The target is a D-aminoacyl-tRNA deacylase from an unclassified Lactobacillus, possibly just one domain of the protein. Enzymes of this family remove D-amino acids mistakenly attached to tRNA.

Target sequence: MKVVLTTVKEAAVTVDEKLINQIGRGFLLLIGAEEGDTENDVLKLVEKISKLRVFPDQDDKINLSLKDIKGEVLAVSQFTLAADIKKGNRPSFVSAMSYDNALILYNFFLKKLNDLGIKTLPGEYGAHMEVSSINDGPFTLILQSHNGVLK

The site centres on two target strands, Met129 to Asp136 and Phe139 to Leu143, joined by a turn at Gly137 and Pro138. Nearby lie the target's Lys2, Lys9, His128 and the stretch from Gln78 to Leu81.

The starting design is a 69-residue minibinder: SDAVVIERRDGLLVLRLEGRIIYRQTITIHRDGTLDVTITRLDRPEPRTRRLPDPTADALLEFQAAVLR

Backbone model:
């Protein structure tokens, strides 16, 4: 499972010019399920994300976690992050099965973040989405777990 | 540039911005899963747009770095 994490001042998801969800300061996550991913991969990534110290403190030192800033998460599923290498020219039942499995893991990911007390909002799975953000960089990270092990 | 660093740290691919670079990002996610990404630095007038290839994760990070340098 691969996640692109970006530090944001704000982020929003719009579908057909309608606002679906928005957050303030926190993370924008793009979540890509890979073939063979399990709930253990989700748990490893959720734990890592919850503990990352990637926000500046009052002295501009990178020292604060998402919880320290009471940050929020906008989590968007992006299945081509990891899986499209198998699906490019073959619209088949294999694609549909990967789609359904990816949705299950995506929903589990959001649930586990919310269980930790991190306000986490979804995009609209499978829709044409516009995801807007104001990124206050210090970071964009690529996180990966495979067979229940962080890479 | 010193302001934009791509590094591998503890098994993570990391884009790190030195200083406070603020930028707008719009990701259009199409139904087929392809991405169009538009990035505008707030200190520069012109947006930059790219359709990301596969694998899209590294391509997004590299595009962010390219625009912000």
């Amino acid at each position: 499972m691969k996640v692109v994490l970006t530090t944001v001042k704000e982020a929003a998801v719009t579908v057909d010019e309608k606002l679906i969800n928005q957050i303030g300061r926190g993370f924008l996550l793009l979540i890509g399920a890979e073939e063979g991913d399990t709930e253990n991969d989700v748990l490893k990534l959720v734990e890592k994300i919850s503990k990352l110290r990637v926000f500046p403190d009052q002295d501009d030192k990178i020292n604060l976690s998402l919880k320290d800033i009471k940050g929020e998460v906008l989590a968007v599923s992006q299945f081509t992050l990891a899986a499209d290498i198998k699906k490019g020219n073959r619209p088949s039942f294999v694609s549909a099965m990967s789609y359904d499995n990816a949705l299950i893991l995506y929903n589990f990911f959001l649930k586990k973040l919310n269980d930790l007390g991190i306000k986490t909002l979804p995009g609209e799975y499978g829709a044409h989405m516009e995801v807007s953000s104001i990124n206050d960089g210090p970071f964009t990270l690529i996180l990966q777990s495979h067979n229940g092990v962080l890479k | 540039s010193d302001a934009v660093v791509i590094e591998r740290r503890d098994g993570l691919l990391v884009l790190r911005l030195e200083g406070r670079i603020i930028y707008r990002q719009t990701i259009t996610i199409h139904r087929d899963g392809t991405l169009d990404v538009t990035i505008t630095r707030l200190d520069r007038p012109e947006p930059r747009t790219r359709r990301l290839p596969d694998p899209t994760a590294d391509a997004l990070l590299e595009f962010q770095a390219a625009v912000l340098r």

Its second strand pairs with the target around Thr140 and Ile142, its third strand runs along Met129 to Asn135, and its helix rests on Thr140 and Ile142. All structures and outcomes here are computed, and no statement about binding has been checked by experiment. Each variant carries substitutions in the binder and is compared with the parent, the best design so far.

## Variant 1

With Gly19Glu + Leu61Met, the modelled interface improves. Binder helix residue 61 already rests on target Thr140 and Ile142, and as methionine it also reaches Leu141. A long, flexible hydrophobic chain may fit this strand surface better than branched leucine. Loop residue 19 goes from grazing target Gly137 to making no lasting contact. The contacts point to Met61, though the substitutions are not tested apart. Both are carried forward.

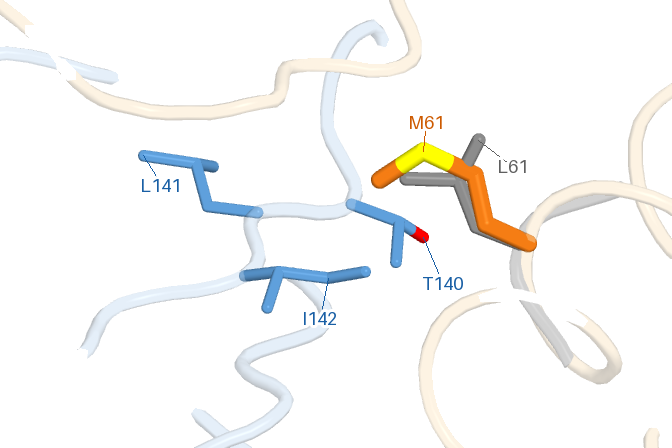
Leu61Met beside target Thr140, Leu141 and Ile142, with the old side chain gray, the new one orange and target residues blue. Throughout, dashed lines are the polar contacts of just the one model drawn; the text follows the consensus of the predictions, so the two can differ.

## Variant 2

Ile22Arg + Arg31Glu + Gln64Ala sends computed binding down. Arg22 forms a salt bridge with target Asp136 but sits near the like charge of Lys9. In the binder's loop, Glu31 still touches target His128 while giving up arginine's hydrogen bond to the Gly126 backbone and its packing on Ala127. Ala64 loses glutamine's hydrogen bond and packing with target Thr140. Any of these could contribute.

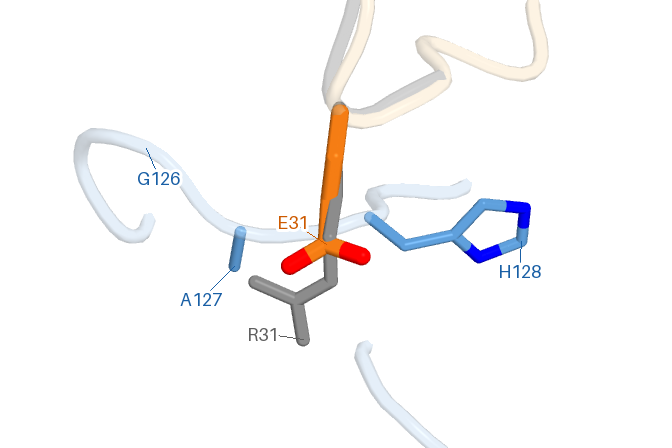
Arg31Glu with target Gly126, Ala127 and His128.

## Variant 3

The modelled interface deteriorates with Ile22Arg + Asp54Ser + Met61Phe. Arg22 again pairs with target Asp136 at the price of approaching Lys9. Phe61 keeps target Thr140 and Ile142 but misses Leu141, perhaps because a rigid ring cannot follow methionine's path. Ser54 gives up only a glancing loop contact with target Thr80. A new salt bridge from binder Arg20 to target Asp60 does not rescue the variant.

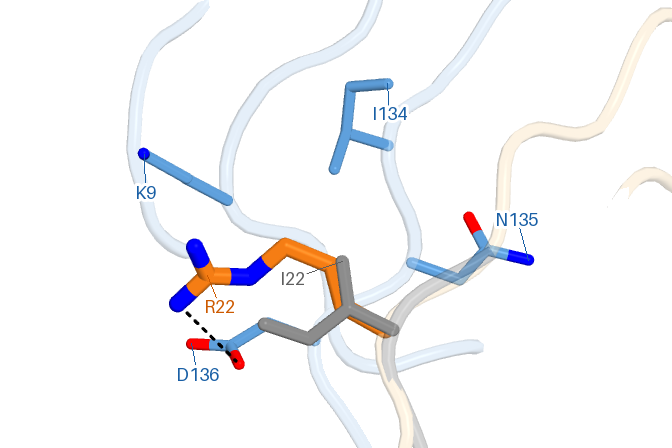
Ile22Arg with target Lys9, Ile134, Asn135 and Asp136.

## Variant 4

Arg16Tyr + Asp32Thr + Asp54Ser leaves computed binding about level, and the parent stays. On the second strand, tyrosine lies against target Phe139 as arginine did, so that contact seems not to need a charge. The two loop aspartates only brush the target around Thr80. The tolerance of Ser54 here suggests that positions 22 and 61 account for the previous result.

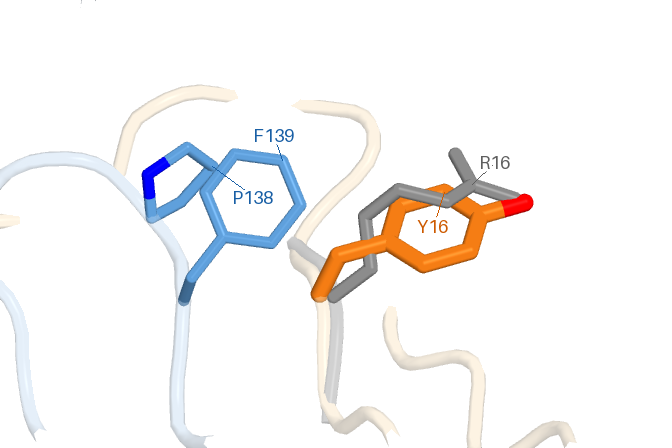
Arg16Tyr with target Pro138 and Phe139.

## Variant 5

Computed binding goes down with Ile29Arg + Asp54Glu + Gln64Ser. Arg29 preserves the strand pairing with target Met129 and adds hydrogen bonds to Gln78 and the Ala127 backbone, while Glu54 reaches target Pro91. However, Ser64 loses hold of target Thr140, and the binder's Gly33 loses its backbone hydrogen bond to target Thr80. Shortening Gln64 again accompanies a decline, although placing a charge where isoleucine packed may also be costly.

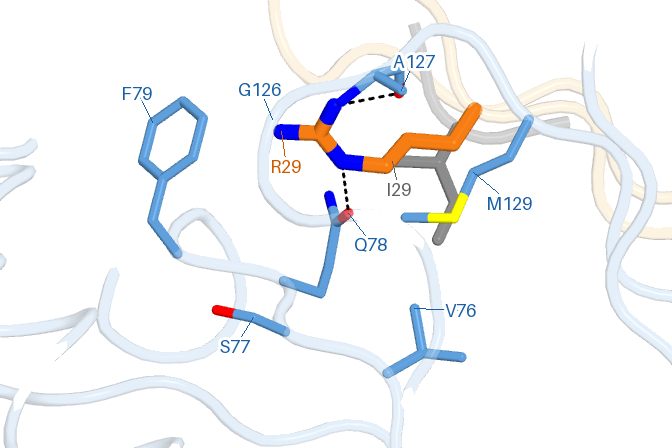
Ile29Arg with target Gln78, Ala127 and Met129.

## Variant 6

For Arg20Lys + Ile22Val + Asp58Lys, the modelled interface holds steady. Lys20 drops both the loop's salt bridge to target Asp136 and its unfavourable approach to Lys9, changes that may cancel. Val22 packs on target Asp136 as isoleucine did, and helix residue 58 only skims target Ile142 with either charge. Nothing is carried forward.

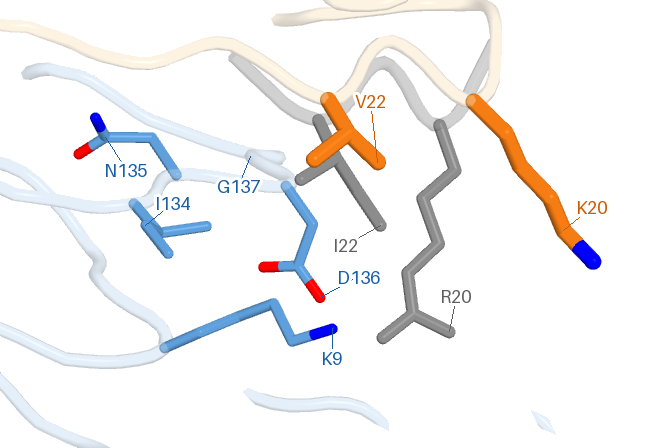
Ile22Val and Arg20Lys with target Lys9, Asp136 and Gly137.

## Variant 7

Leu15Asn + Ile27Tyr + Ile29Leu makes the modelled interface deteriorate. All three strand positions keep their backbone hydrogen bonds. Tyr27 even adds packing on target Leu28, Leu30 and Val131, and Leu29 adds target Gln78. These contacts do not explain the decline. One possibility is that asparagine, polar and a poor strand former, supports the second strand less well than leucine.

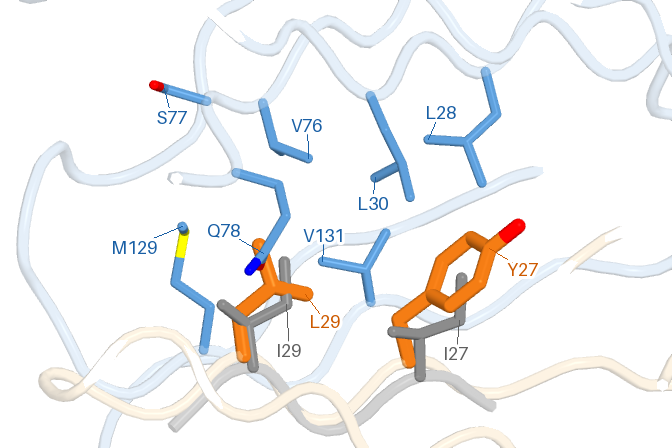
Ile29Leu and Ile27Tyr with target Leu28, Leu30, Gln78, Met129 and Val131.

## Variant 8

Computed binding falls sharply with Leu15Tyr + Tyr23His + Pro55Ile. Tyr15 keeps the backbone bond to target Thr140 and adds packing on Ile142, and His23 reproduces tyrosine's contacts with target Asn135. Ile55 loses proline's light touch on target Thr80, Leu81 and Ala83, while binder Arg24 slips off target Ile134. Such modest changes hardly explain so large a drop. Removing the proline might loosen the loop leading into the helix.

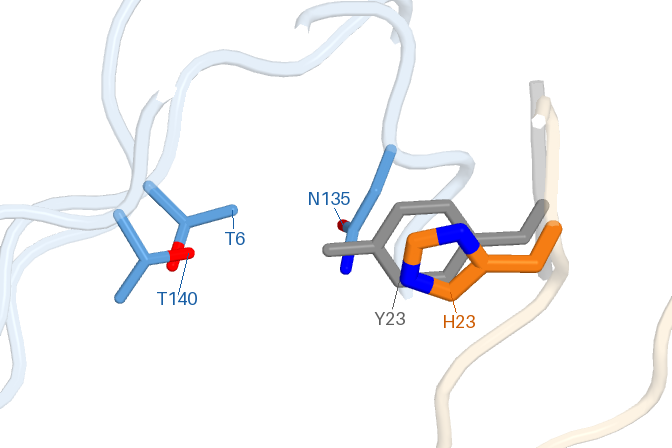
Tyr23His with target Thr6, Asn135 and Thr140.

## Variant 9

With Leu15Pro + Ile29Val + Asp32Glu, computed binding goes down. Proline has no backbone NH to donate, and position 15 loses its hydrogen bond to target Thr140, touching Pro138 instead. Further along that strand, binder Leu13 loses target Ile142 and binder Leu12 loses target Leu143. Val29 retains its contacts with target Met129, and Glu32 sheds only faint ones. Disruption of the strand by proline is the likeliest cause.

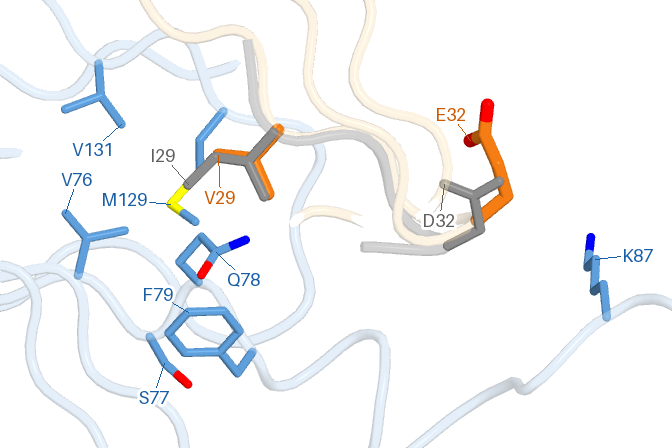
Ile29Val and Asp32Glu with target Phe79, Met129 and Val131.

## Variant 10

The modelled interface deteriorates under Leu13Phe + Ile29Val + Met61Ser. Phe13 and Val29 keep the backbone bonds and packing of their predecessors, on target Ile142 and Met129 respectively. Ser61 scarcely reaches target Thr140 and Ile142 and leaves Leu141 altogether. A small polar side chain probably leaves a gap between the binder's helix and the target strand.

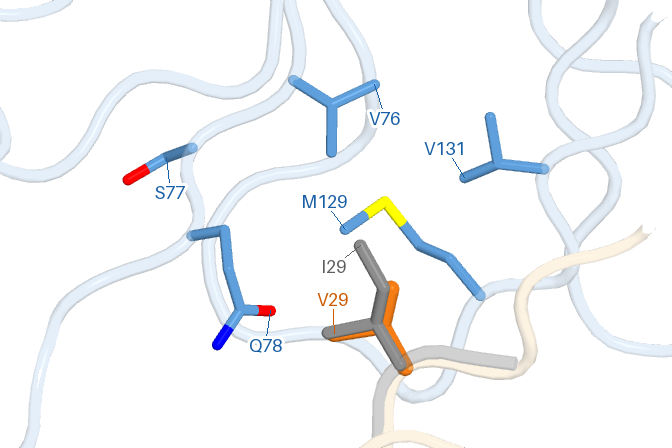
Ile29Val with target Val76, Gln78, Met129 and Val131.

## Variant 11

Gln25Glu + Asp58Glu produces no clear change in computed binding. Glu25 stays paired with the backbone of target Ser133 but lacks glutamine's hydrogen bond to Asn135 in this model. Glu58, longer than aspartate, forms a salt bridge with target Lys2 and packs on Ile142. The gain and loss may offset each other, or both may be minor. The parent is retained.

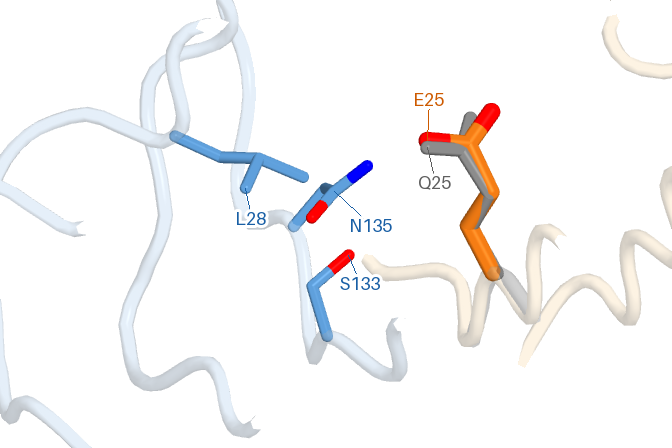
Gln25Glu with target Leu28, Ser133 and Asn135.

## Variant 12

Ile21Tyr + Tyr23Asn + Arg24Trp brings computed binding down. Tyr21, like isoleucine, only brushes the target near Gly137. Asn23 keeps the hydrogen bonds to target Asn135, and Trp24 still packs on target Ile134. The clearest loss is indirect: binder Arg20 no longer pairs with target Asp136. That bridge also disappears in variant 6 without harm, so the contacts leave this result largely unexplained.

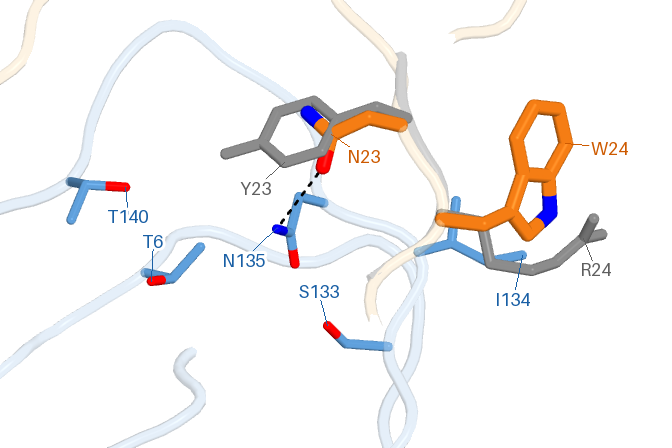
Tyr23Asn and Arg24Trp with target Ser133, Ile134 and Asn135.

## Variant 13

The modelled interface is essentially unchanged by Ile22Met + Ile29Val. Met22 packs on target Asp136 and Val29 on target Met129, as the isoleucines did. Binder Gly33 loses its hydrogen bonds to target Gln78 and Thr80 at no evident cost. Although it is not adopted, Val29 appears tolerated, which shifts suspicion in variants 9 and 10 to the accompanying substitutions.

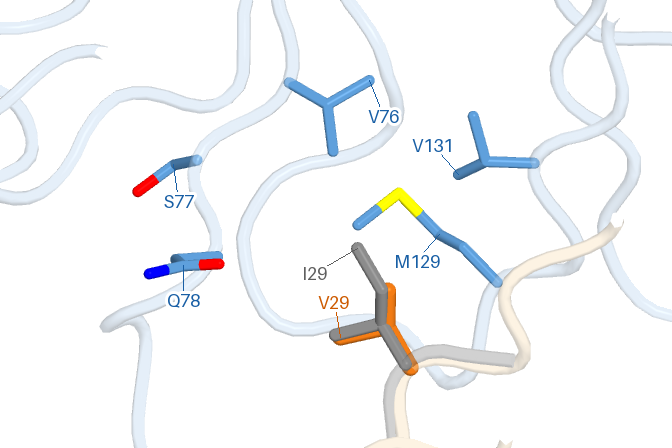
Ile29Val with target Val76, Gln78, Met129 and Val131.

## Variant 14

With Tyr23Ile + Gln25His + Asp54Gln, the modelled interface deteriorates markedly. Positions 23 and 25 keep their backbone pairing, but neither side chain now hydrogen-bonds to target Asn135. Binder Leu17 also loses its backbone bond to target Pro138, while Gln54 picks up target Ile85. Depriving Asn135 of both partners may contribute. It cannot be the whole story for Tyr23, since the histidine and asparagine variants keep that bond and also decline.

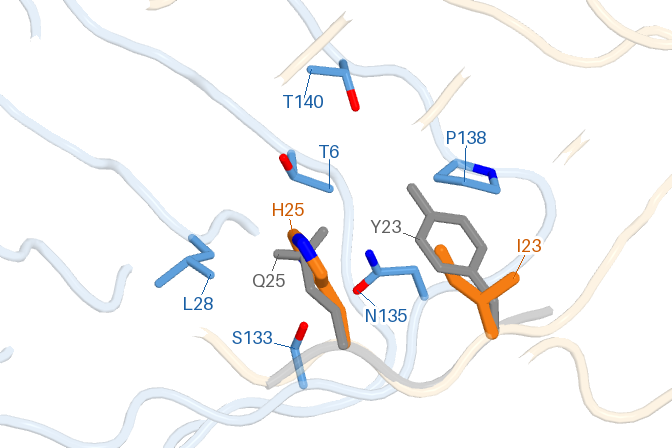
Tyr23Ile and Gln25His with target Ser133, Asn135 and Pro138.

## Variant 15

Computed binding goes up with Leu17Ala + Gln25Glu + Glu62Asp. Ala17 still touches target Pro138 but gives up the backbone bond to it and the packing on Gly137. Meanwhile binder Ile21 recovers a backbone hydrogen bond to target Gly137 that the starting design had. A smaller residue 17 may let the binder's hairpin settle against this turn. Glu25 this time keeps the bond to target Asn135, and helix residue 62 stays clear of the target. No substitution is isolated, and all three enter the parent.

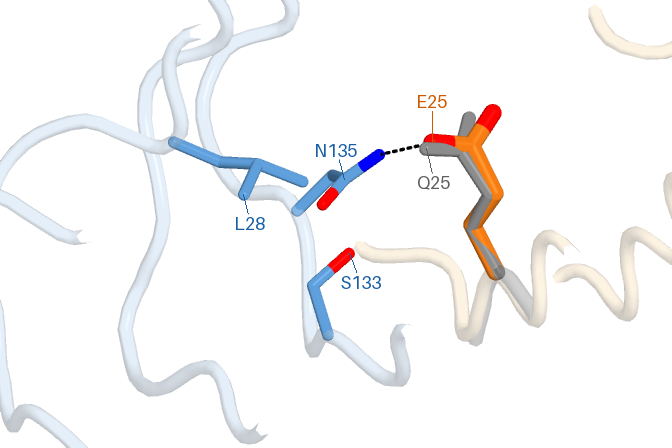
Gln25Glu with target Leu28, Ser133 and Asn135.

## Variant 16

Ala17Ser + Asp54Glu + Val67Ala improves the modelled interface. Ser17 packs on target Pro138 like alanine, Glu54 loses the contact that aspartate makes with target Ile85 in the parent, and helix residue 67 has no stable target contact either way. Along the second strand, binder Leu12 trades target Lys48 for Leu141, while binder Val14 and Arg16 lose some packing. The contacts offer no clear reason for the gain. This variant becomes the parent.

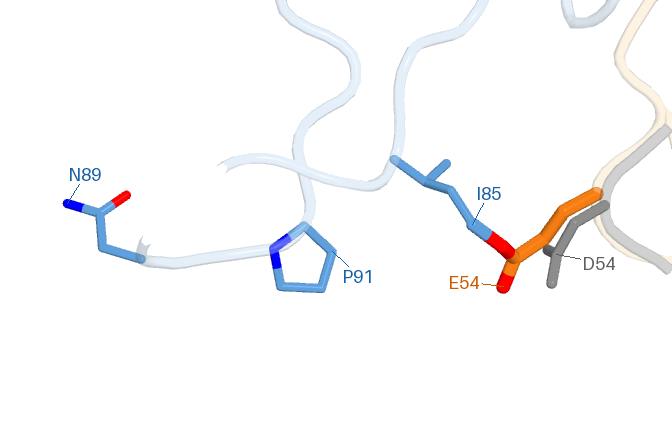
Asp54Glu with target Ile85, Asn89 and Pro91.

## Variant 17

Computed binding stays about the same with Leu13Trp + Thr56Trp. Trp13 keeps the backbone bond and packing with target Ile142. Just before the helix, Trp56 replaces light contacts near target Leu81 with packing on Val4, Leu30 and Gln78. There is evidently room for these large rings in the model, but the added contact brings no net benefit, and neither is kept.

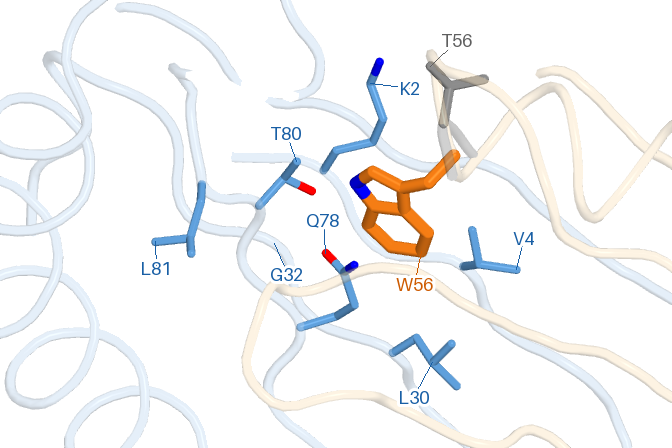
Thr56Trp with target Val4, Leu30, Gln78 and Leu81.

## Variant 18

Leu15Trp + Glu25Thr + Thr28Val drives computed binding steeply down. Trp15 loses the backbone bond to target Thr140 and only grazes Pro138 and Phe139. Binder Ile21 also comes away from target Gly137 and Pro138. Thr25 and Val28 retain their predecessors' contacts, so the bulky indole is the main suspect. With asparagine, tyrosine and proline also appearing in poorer variants, position 15 seems to suit leucine's particular size and shape.

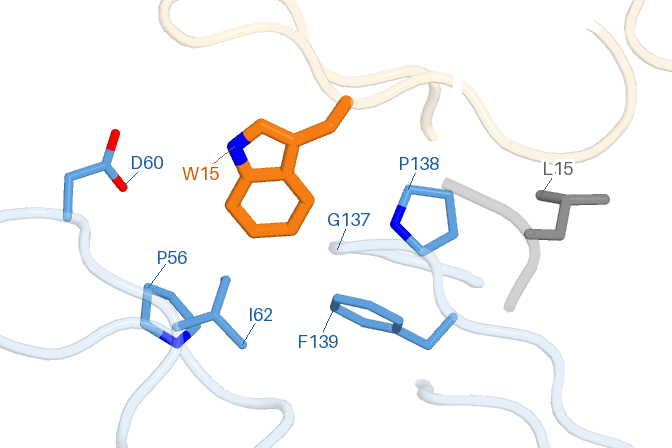
Leu15Trp with target Pro138 and Phe139, the old binder laid onto the new pose.

## Variant 19

The modelled interface deteriorates severely with Ile21Phe + Leu35Ile + Glu54Leu. Phe21 still packs on target Pro138 but loses the backbone bond to Gly137, and binder Leu15 loses its packing on target Pro138. Residue 35 only brushes target Gln78 before and after, and residue 54 remains out of contact. An aromatic ring at 21 may fit poorly against the turn, consistent with variant 12, though effects on the binder's own fold cannot be excluded.

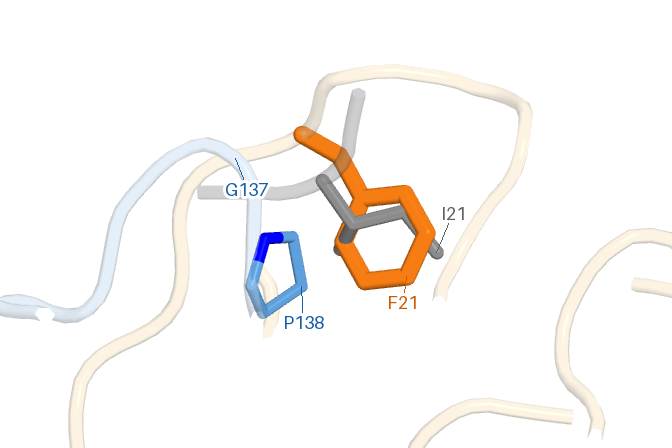
Ile21Phe with target Gly137 and Pro138.

## The final design and what the target wants

The best design is variant 16: SDAVVIERRDGLLVLRSEERIIYRETITIHRDGTLDVTITRLDRPEPRTRRLPEPTADALMDFQAAALR

It differs from the start by Leu17Ser + Gly19Glu + Gln25Glu + Asp54Glu + Leu61Met + Glu62Asp + Val67Ala. Its computed binding is far above that of the starting design, and its interface is predicted with confidence.

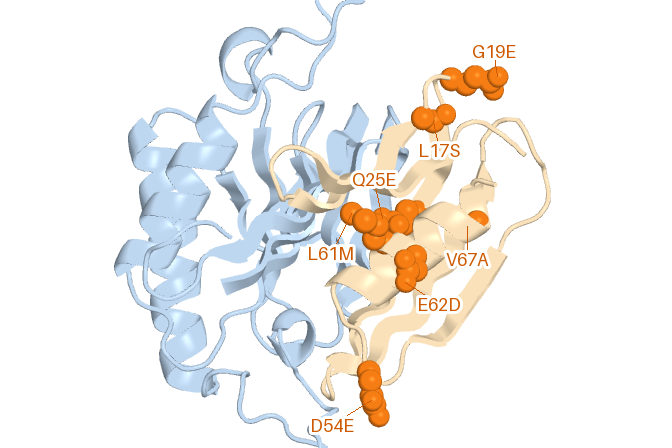
The final complex, with the target pale blue, the binder pale orange and side chains that differ from the start as orange spheres.

The predictions favor a binder that pairs with both target strands. Binder residues 13 and 15 make backbone bonds to target Ile142 and Thr140, and residues 23, 25, 27 and 29 to target Asn135, Ser133, Val131 and Met129. Around the target's Gly137 and Pro138 turn, the preferred binder residues are Leu15, a small side chain at 17, Ile21 and Tyr23. Glutamine or glutamate at 25 can hydrogen-bond to target Asn135, and uncharged, nonaromatic side chains suit 22 and 29.

On the binder's helix, the models favor flexible, hydrophobic Met61 across target Thr140 to Ile142, and Gln64, which is long enough to hydrogen-bond to target Thr140. Binder Arg31 is worth keeping for its reach to the target's Gly126 backbone.

The predictions disfavor proline or bulky rings at binder position 15, aromatics at 21, arginine at 22 near target Lys9, replacement of Tyr23, and short side chains at 61 or 64. Most of these preferences are inferred from substitutions made together. Extra salt bridges and packing at the margins bring no reliable predicted gain, so the paired strands and the fit around the turn come first.